A histidine sits near the end of a helix in this actinomycete flavin reductase, with a glutamate, a leucine and a neighboring alanine-rich strand close by. That patch is the site for a 94-residue minibinder.

Target sequence: MSAMAASPTATGPAPSAGTAGPDAAERRRFRRAAGRFPTGVTVVTATADGQPHGTTVNAFSTASMDPLMILVALGNDSRLREHALHSGSFAVTVLAAHQEADARHFADPARPPGAAGFAGRPWRTAGHARSPVLTEGVAAFDCSLAAAFPAGDHTVLLGRVERFDVLSDGPPLLFADSRLLPGP

Starting binder: GITREEFDRLKQQMREQFLQMFRQFQEKRARRGGKSPEELEELIREFFRQFFRLYQKLDKELKRKAGGENNDYENEFLNRYIRLRQLFHRLVNQ

Every structure here is a prediction, and every change in binding is a computational model's judgment of a predicted interface, not a measurement. The binder meets the site with its second and third helices. Each design makes substitutions in the working design, meaning the best binder so far, and is compared with it.

## Design 1: Arg85→Asn

Binder Arg85, on the third helix, hydrogen-bonds to the backbone of target His86 and Ser87. Can asparagine, also a hydrogen-bond donor, do that job?

Result: Predicted affinity decreases sharply, and the binder cannot be placed with confidence. Asparagine is probably too short to reach that backbone.

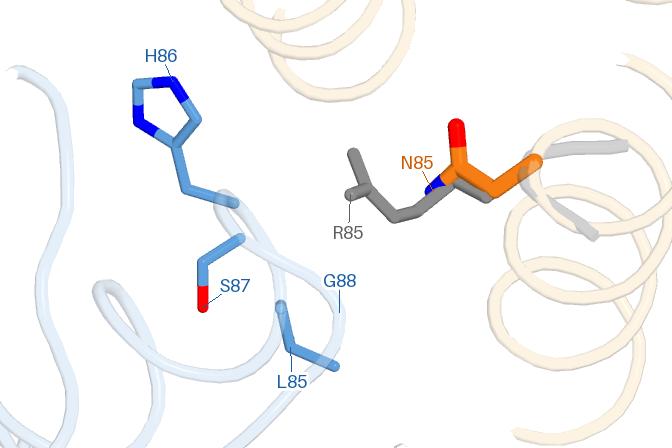
Arg85→Asn, overlaid on the earlier pose, with the old side chain gray, the new one orange and target Leu85, His86, Ser87 and Gly88 blue. Throughout, dashed lines are the polar contacts of just the one model drawn; some don't hold up in repeat predictions, and the text doesn't count them.

## Design 2: Tyr81→Asn

One turn earlier, binder Tyr81 hydrogen-bonds to the backbone of target Leu85. What happens with a small amide here?

Result: The design ranks lower. Its pose is uncertain, but the ring plausibly holds the hydroxyl at a distance that asparagine cannot span.

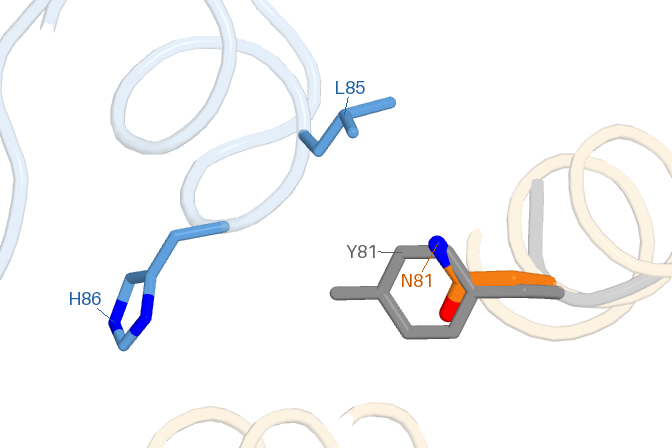
Tyr81→Asn near target Leu85 and His86.

## Design 3: Glu41→Ala

Binder Glu41, on the second helix, forms a salt bridge with target Arg130. How does the model respond when alanine removes the charge?

Result: Predicted affinity is essentially unchanged, and the working design stays. Alanine makes no lasting contact with the target, so the bridge seems to add little, as is common for exposed ion pairs.

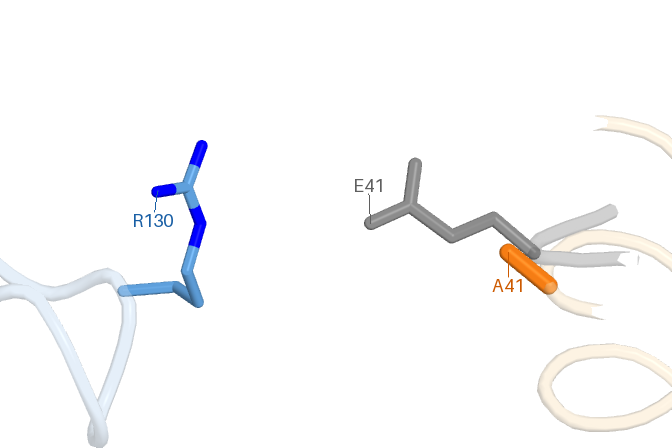
Glu41→Ala with target Arg130.

## Design 4: Arg85→Ala

Binder Arg85 hydrogen-bonds to the target backbone at His86 and Ser87. What if it is trimmed to a helix-friendly alanine?

Result: The calculation strongly disfavors this and yields no reliable pose. Like asparagine, alanine lacks the reach and charge that probably anchor arginine at the end of the target's helix.

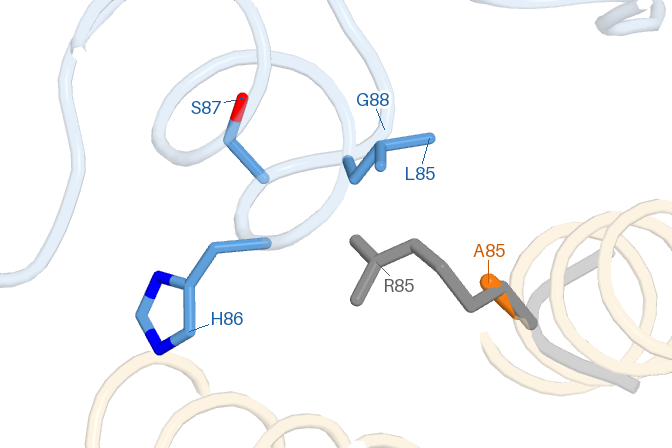
Arg85→Ala beside target Leu85, His86, Ser87 and Gly88.

## Design 5: Glu41→Leu and Gln56→Ala

On the second helix, binder Glu41 pairs with target Arg130, and Gln56 hydrogen-bonds to target Glu82. How does the binder fare with both made nonpolar?

Result: The modelled interaction gets much weaker, with no dependable placement. Since Glu41 was dispensable in design 3, suspicion falls on the loss of Gln56, though neither substitution is tested alone.

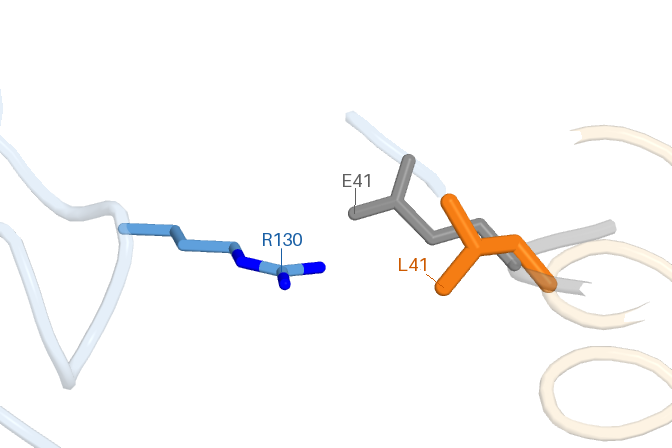
Glu41→Leu, one of the pair, with target Arg130.

## Design 6: Phe52→Ser and Gln56→Leu

Binder Phe52 lies against target Glu82, Leu85 and His86, while Gln56, a turn along, bonds to that same glutamate. What comes of making the first polar and the second hydrophobic?

Result: This pair ranks far lower and leaves the binding mode unresolved. Serine gives up a broad surface and leucine cannot hydrogen-bond to glutamate; either could be responsible.

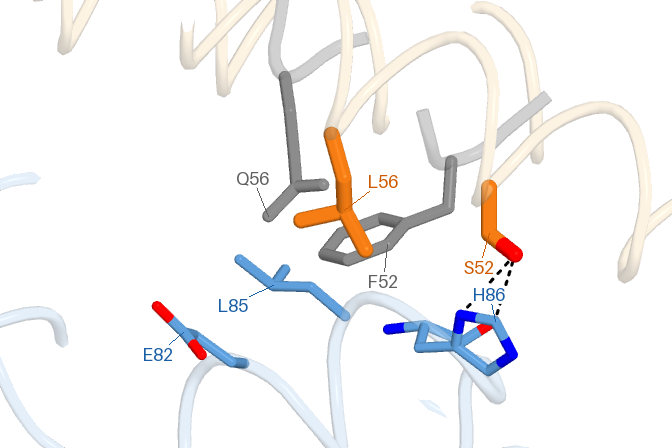
Phe52→Ser and Gln56→Leu facing target Glu82, Leu85 and His86.

## Design 7: Phe52→Arg

The target patch under binder Phe52 includes acidic Glu82 as well as Leu85 and His86. Would arginine suit it?

Result: The substitution is computed to be very unfavorable, and no trustworthy pose emerges. A flexible, charged chain is probably a poor stand-in for a flat ring over leucine and histidine.

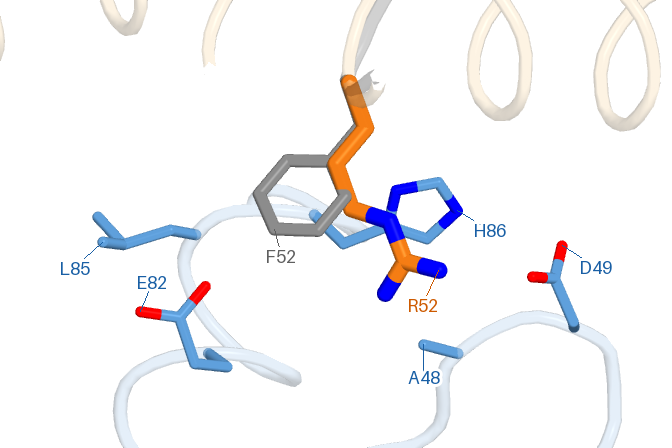
Phe52→Arg among target Ala48, Asp49, Glu82, Leu85 and His86.

## Design 8: Gln56→Lys

Binder Gln56 makes a neutral hydrogen bond to target Glu82. What does a positive charge do here?

Result: Predicted affinity increases, and this becomes the working design. Lys56 forms a salt bridge with Glu82, likely adding charge attraction to the existing contact. That fits the losses in the paired designs with alanine or leucine here.

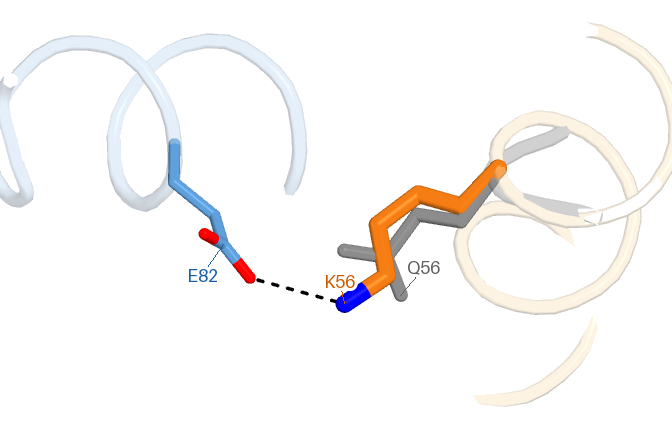
Gln56→Lys with target Glu82.

## Design 9: Asn70→Glu and Ile82→Phe

Binder Asn70, in a loop, only grazes target Pro150 and Gly152. Binder Ile82, on the third helix, rests on target Leu145, Ala147 and Ala148. How are an acid in the loop and a ring on the helix received?

Result: The modelled interaction weakens greatly, and the binder's position becomes doubtful. Phenylalanine may be too bulky against the strand, but the new charge could also contribute.

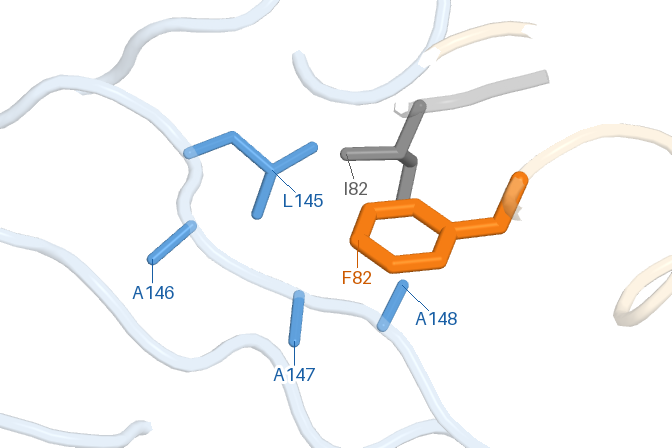
Ile82→Phe, one of the pair, against target Leu145, Ala146, Ala147 and Ala148.

## Design 10: Arg85→Asn with Lys56 present

In the working design, binder Arg85 keeps its backbone bonds to target His86 and Ser87 and also leans on Ser87 and Gly88. Does asparagine behave differently in this background?

Result: Again it ranks far lower, without a credible pose. The Lys56 salt bridge apparently cannot make up for the arginine.

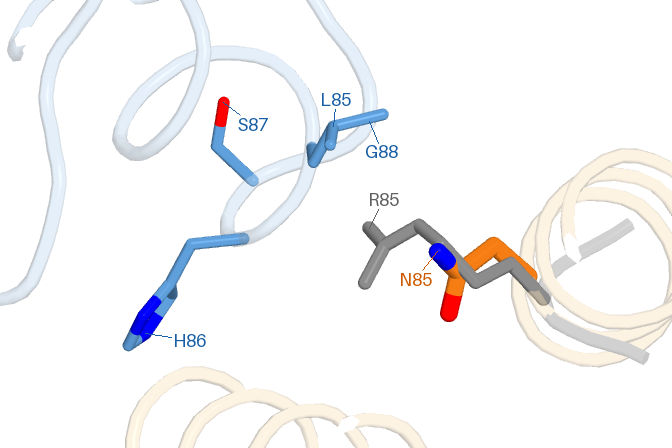
Arg85→Asn next to target Leu85, His86, Ser87 and Gly88.

## Design 11: Phe52→Asn and Asn75→Leu

Binder Phe52 covers target Glu82, Leu85 and His86, and binder Asn75, on the third helix, touches target Pro150. What if the first becomes an amide and the second a leucine?

Result: Predicted affinity falls steeply, and the model cannot settle on a complex. Losing the ring may be enough to explain this, so leucine's own effect is unknown.

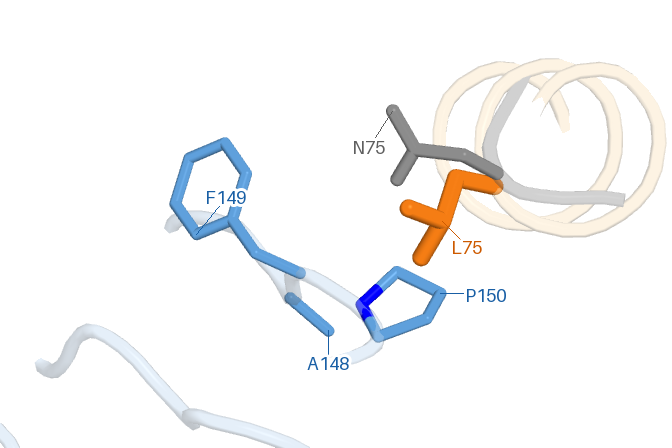
Asn75→Leu, overlaid on the earlier pose, near target Ala148, Phe149 and Pro150.

## Design 12: Leu78→Tyr

Binder Leu78 sits between the target's helix and strand, touching Leu85 and Ala148. Is tyrosine a match for this spot?

Result: It is heavily disfavored by the calculation, and the pose is unreliable. The space probably cannot take a long, rigid ring with a polar tip.

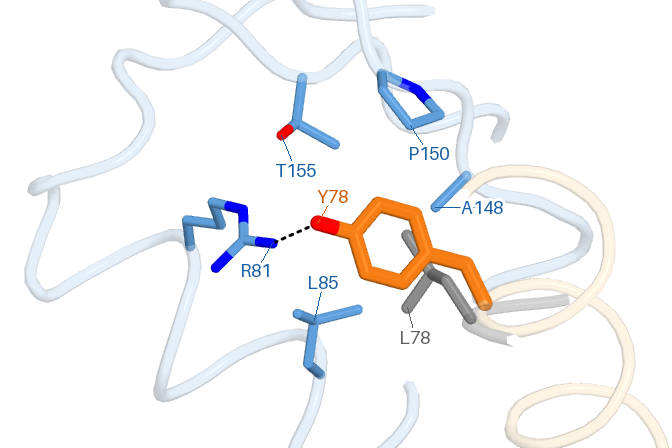
Leu78→Tyr amid target Arg81, Leu85, Ala148, Pro150 and Thr155.

## Design 13: Phe52→Leu and Ile82→Trp

Binder Phe52 contacts target Glu82, Leu85 and His86, and binder Ile82 contacts target Leu145, Ala147 and Ala148. What follows from shrinking one hydrophobic side chain and enlarging the other?

Result: The pair is computed to be highly unfavorable, with no firm placement. Tryptophan may crowd the strand, as suspected for phenylalanine, but the smaller side chain at binder position 52 could share the blame.

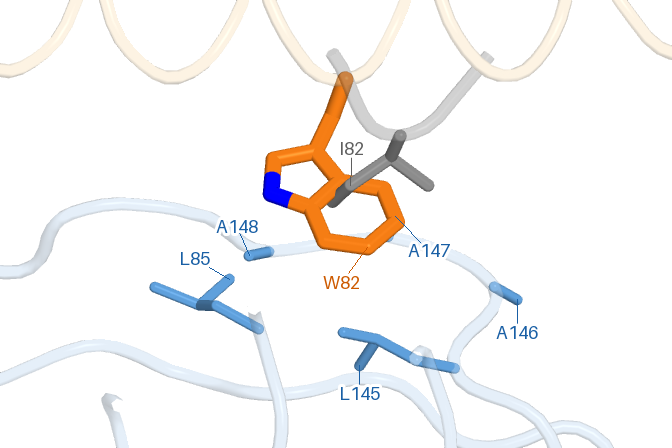
Ile82→Trp, one of the pair, by target Leu85, Leu145, Ala146, Ala147 and Ala148.

## Design 14: Phe52→Ile

Binder Phe52 spans target Glu82, Leu85 and His86. Can isoleucine, hydrophobic but not aromatic, take its place?

Result: The modelled interaction gets weaker, though less drastically than with arginine. Ile52 still touches Leu85 and His86 but loses Glu82. Hydrophobicity seems to preserve part of the fit, while the ring covers more.

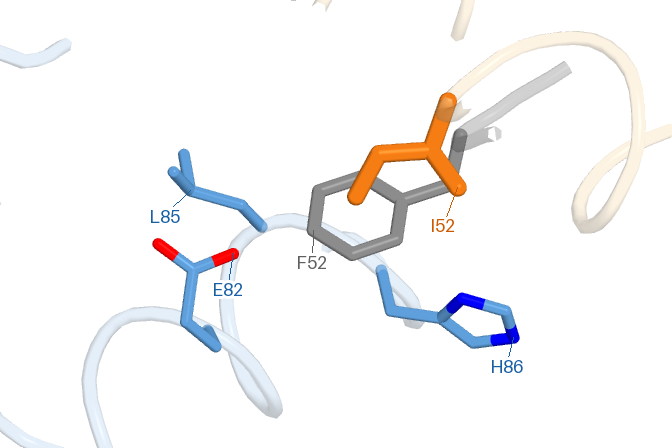
Phe52→Ile over target Glu82, Leu85 and His86.

## Design 15: Leu78→Ile

Binder Leu78 nestles against target Leu85 and Ala148. What difference does its isomer make?

Result: Predicted affinity increases greatly, and Ile78 joins Lys56 in the working design. It keeps both contacts and also reaches target Pro150. Together with the tyrosine result, this suggests a snug space where shape matters more than added bulk.

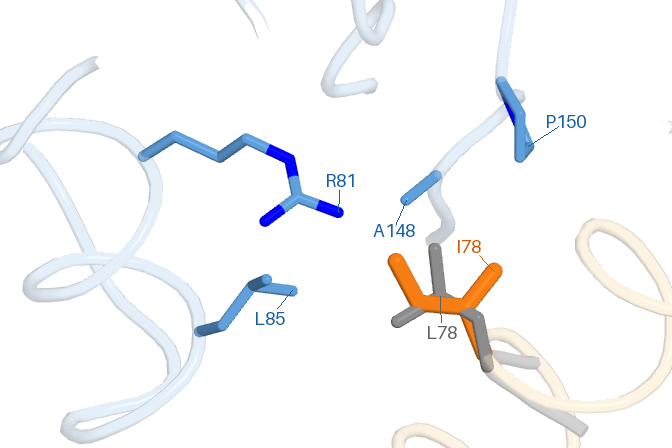
Leu78→Ile with target Arg81, Leu85, Ala148 and Pro150.

## Design 16: Phe48→His and Asn75→Thr

Binder Phe48, on the second helix, only brushes target His86, and binder Asn75 touches target Pro150. How do histidine and threonine compare?

Result: The calculation favors the pair, and both are carried forward. His48 remains at the fringe of His86, while Thr75 meets target Phe149 as well as Pro150. Threonine's methyl group may suit that nonpolar surface, but the gain cannot be assigned to either substitution alone.

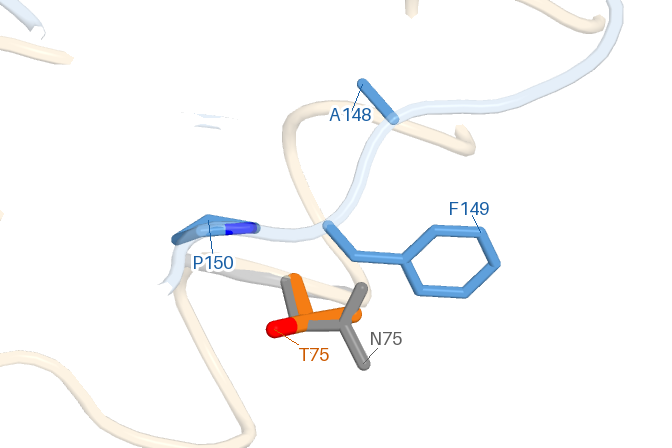
Asn75→Thr, one of the pair, beside target Ala148, Phe149 and Pro150.

## The final binder

Design 16 is the best overall, combining Phe48→His, Gln56→Lys, Asn75→Thr and Leu78→Ile. It ranks far higher than the start, and its interface is predicted with confidence.

Final sequence: GITREEFDRLKQQMREQFLQMFRQFQEKRARRGGKSPEELEELIREFHRQFFRLYKKLDKELKRKAGGENNDYETEFINRYIRLRQLFHRLVNQ

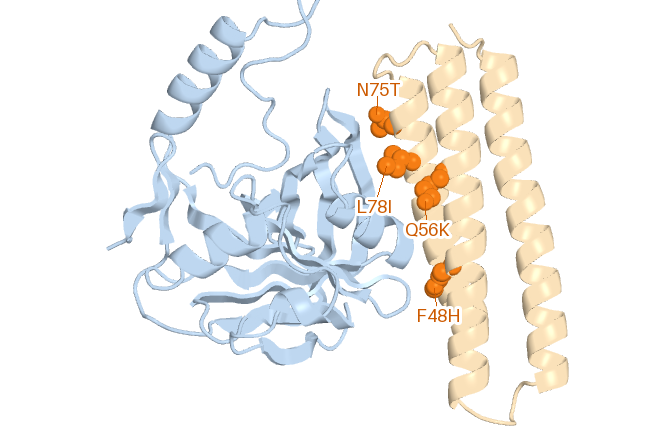
The final complex, with the target pale blue, the binder pale orange and the side chains that differ from the start as orange spheres.

## What this target wants

At the target's helix, the predictions favor long side chains that hydrogen-bond to backbone: binder Arg85 to target His86 and Ser87, and binder Tyr81 to target Leu85. They also favor a flat aromatic ring at binder position 52 and a positive charge at 56, opposite target Glu82.

Toward the strand, they favor compact, branched side chains. Binder Ile78 fits against target Leu85 and Ala148, although its Pro150 contact does not persist in the final model. Binder Ile82 and Thr75 line the strand, with support only from paired substitutions. Binder Asn79 and Gln86 bond to the strand's backbone and Arg49 pairs with target Asp49, but these three are untested.

The calculations argue against shortening binder positions 81 or 85, giving up the ring at 52, or putting a bulky aromatic at 78 and probably 82. The salt bridge from binder Glu41 appears optional.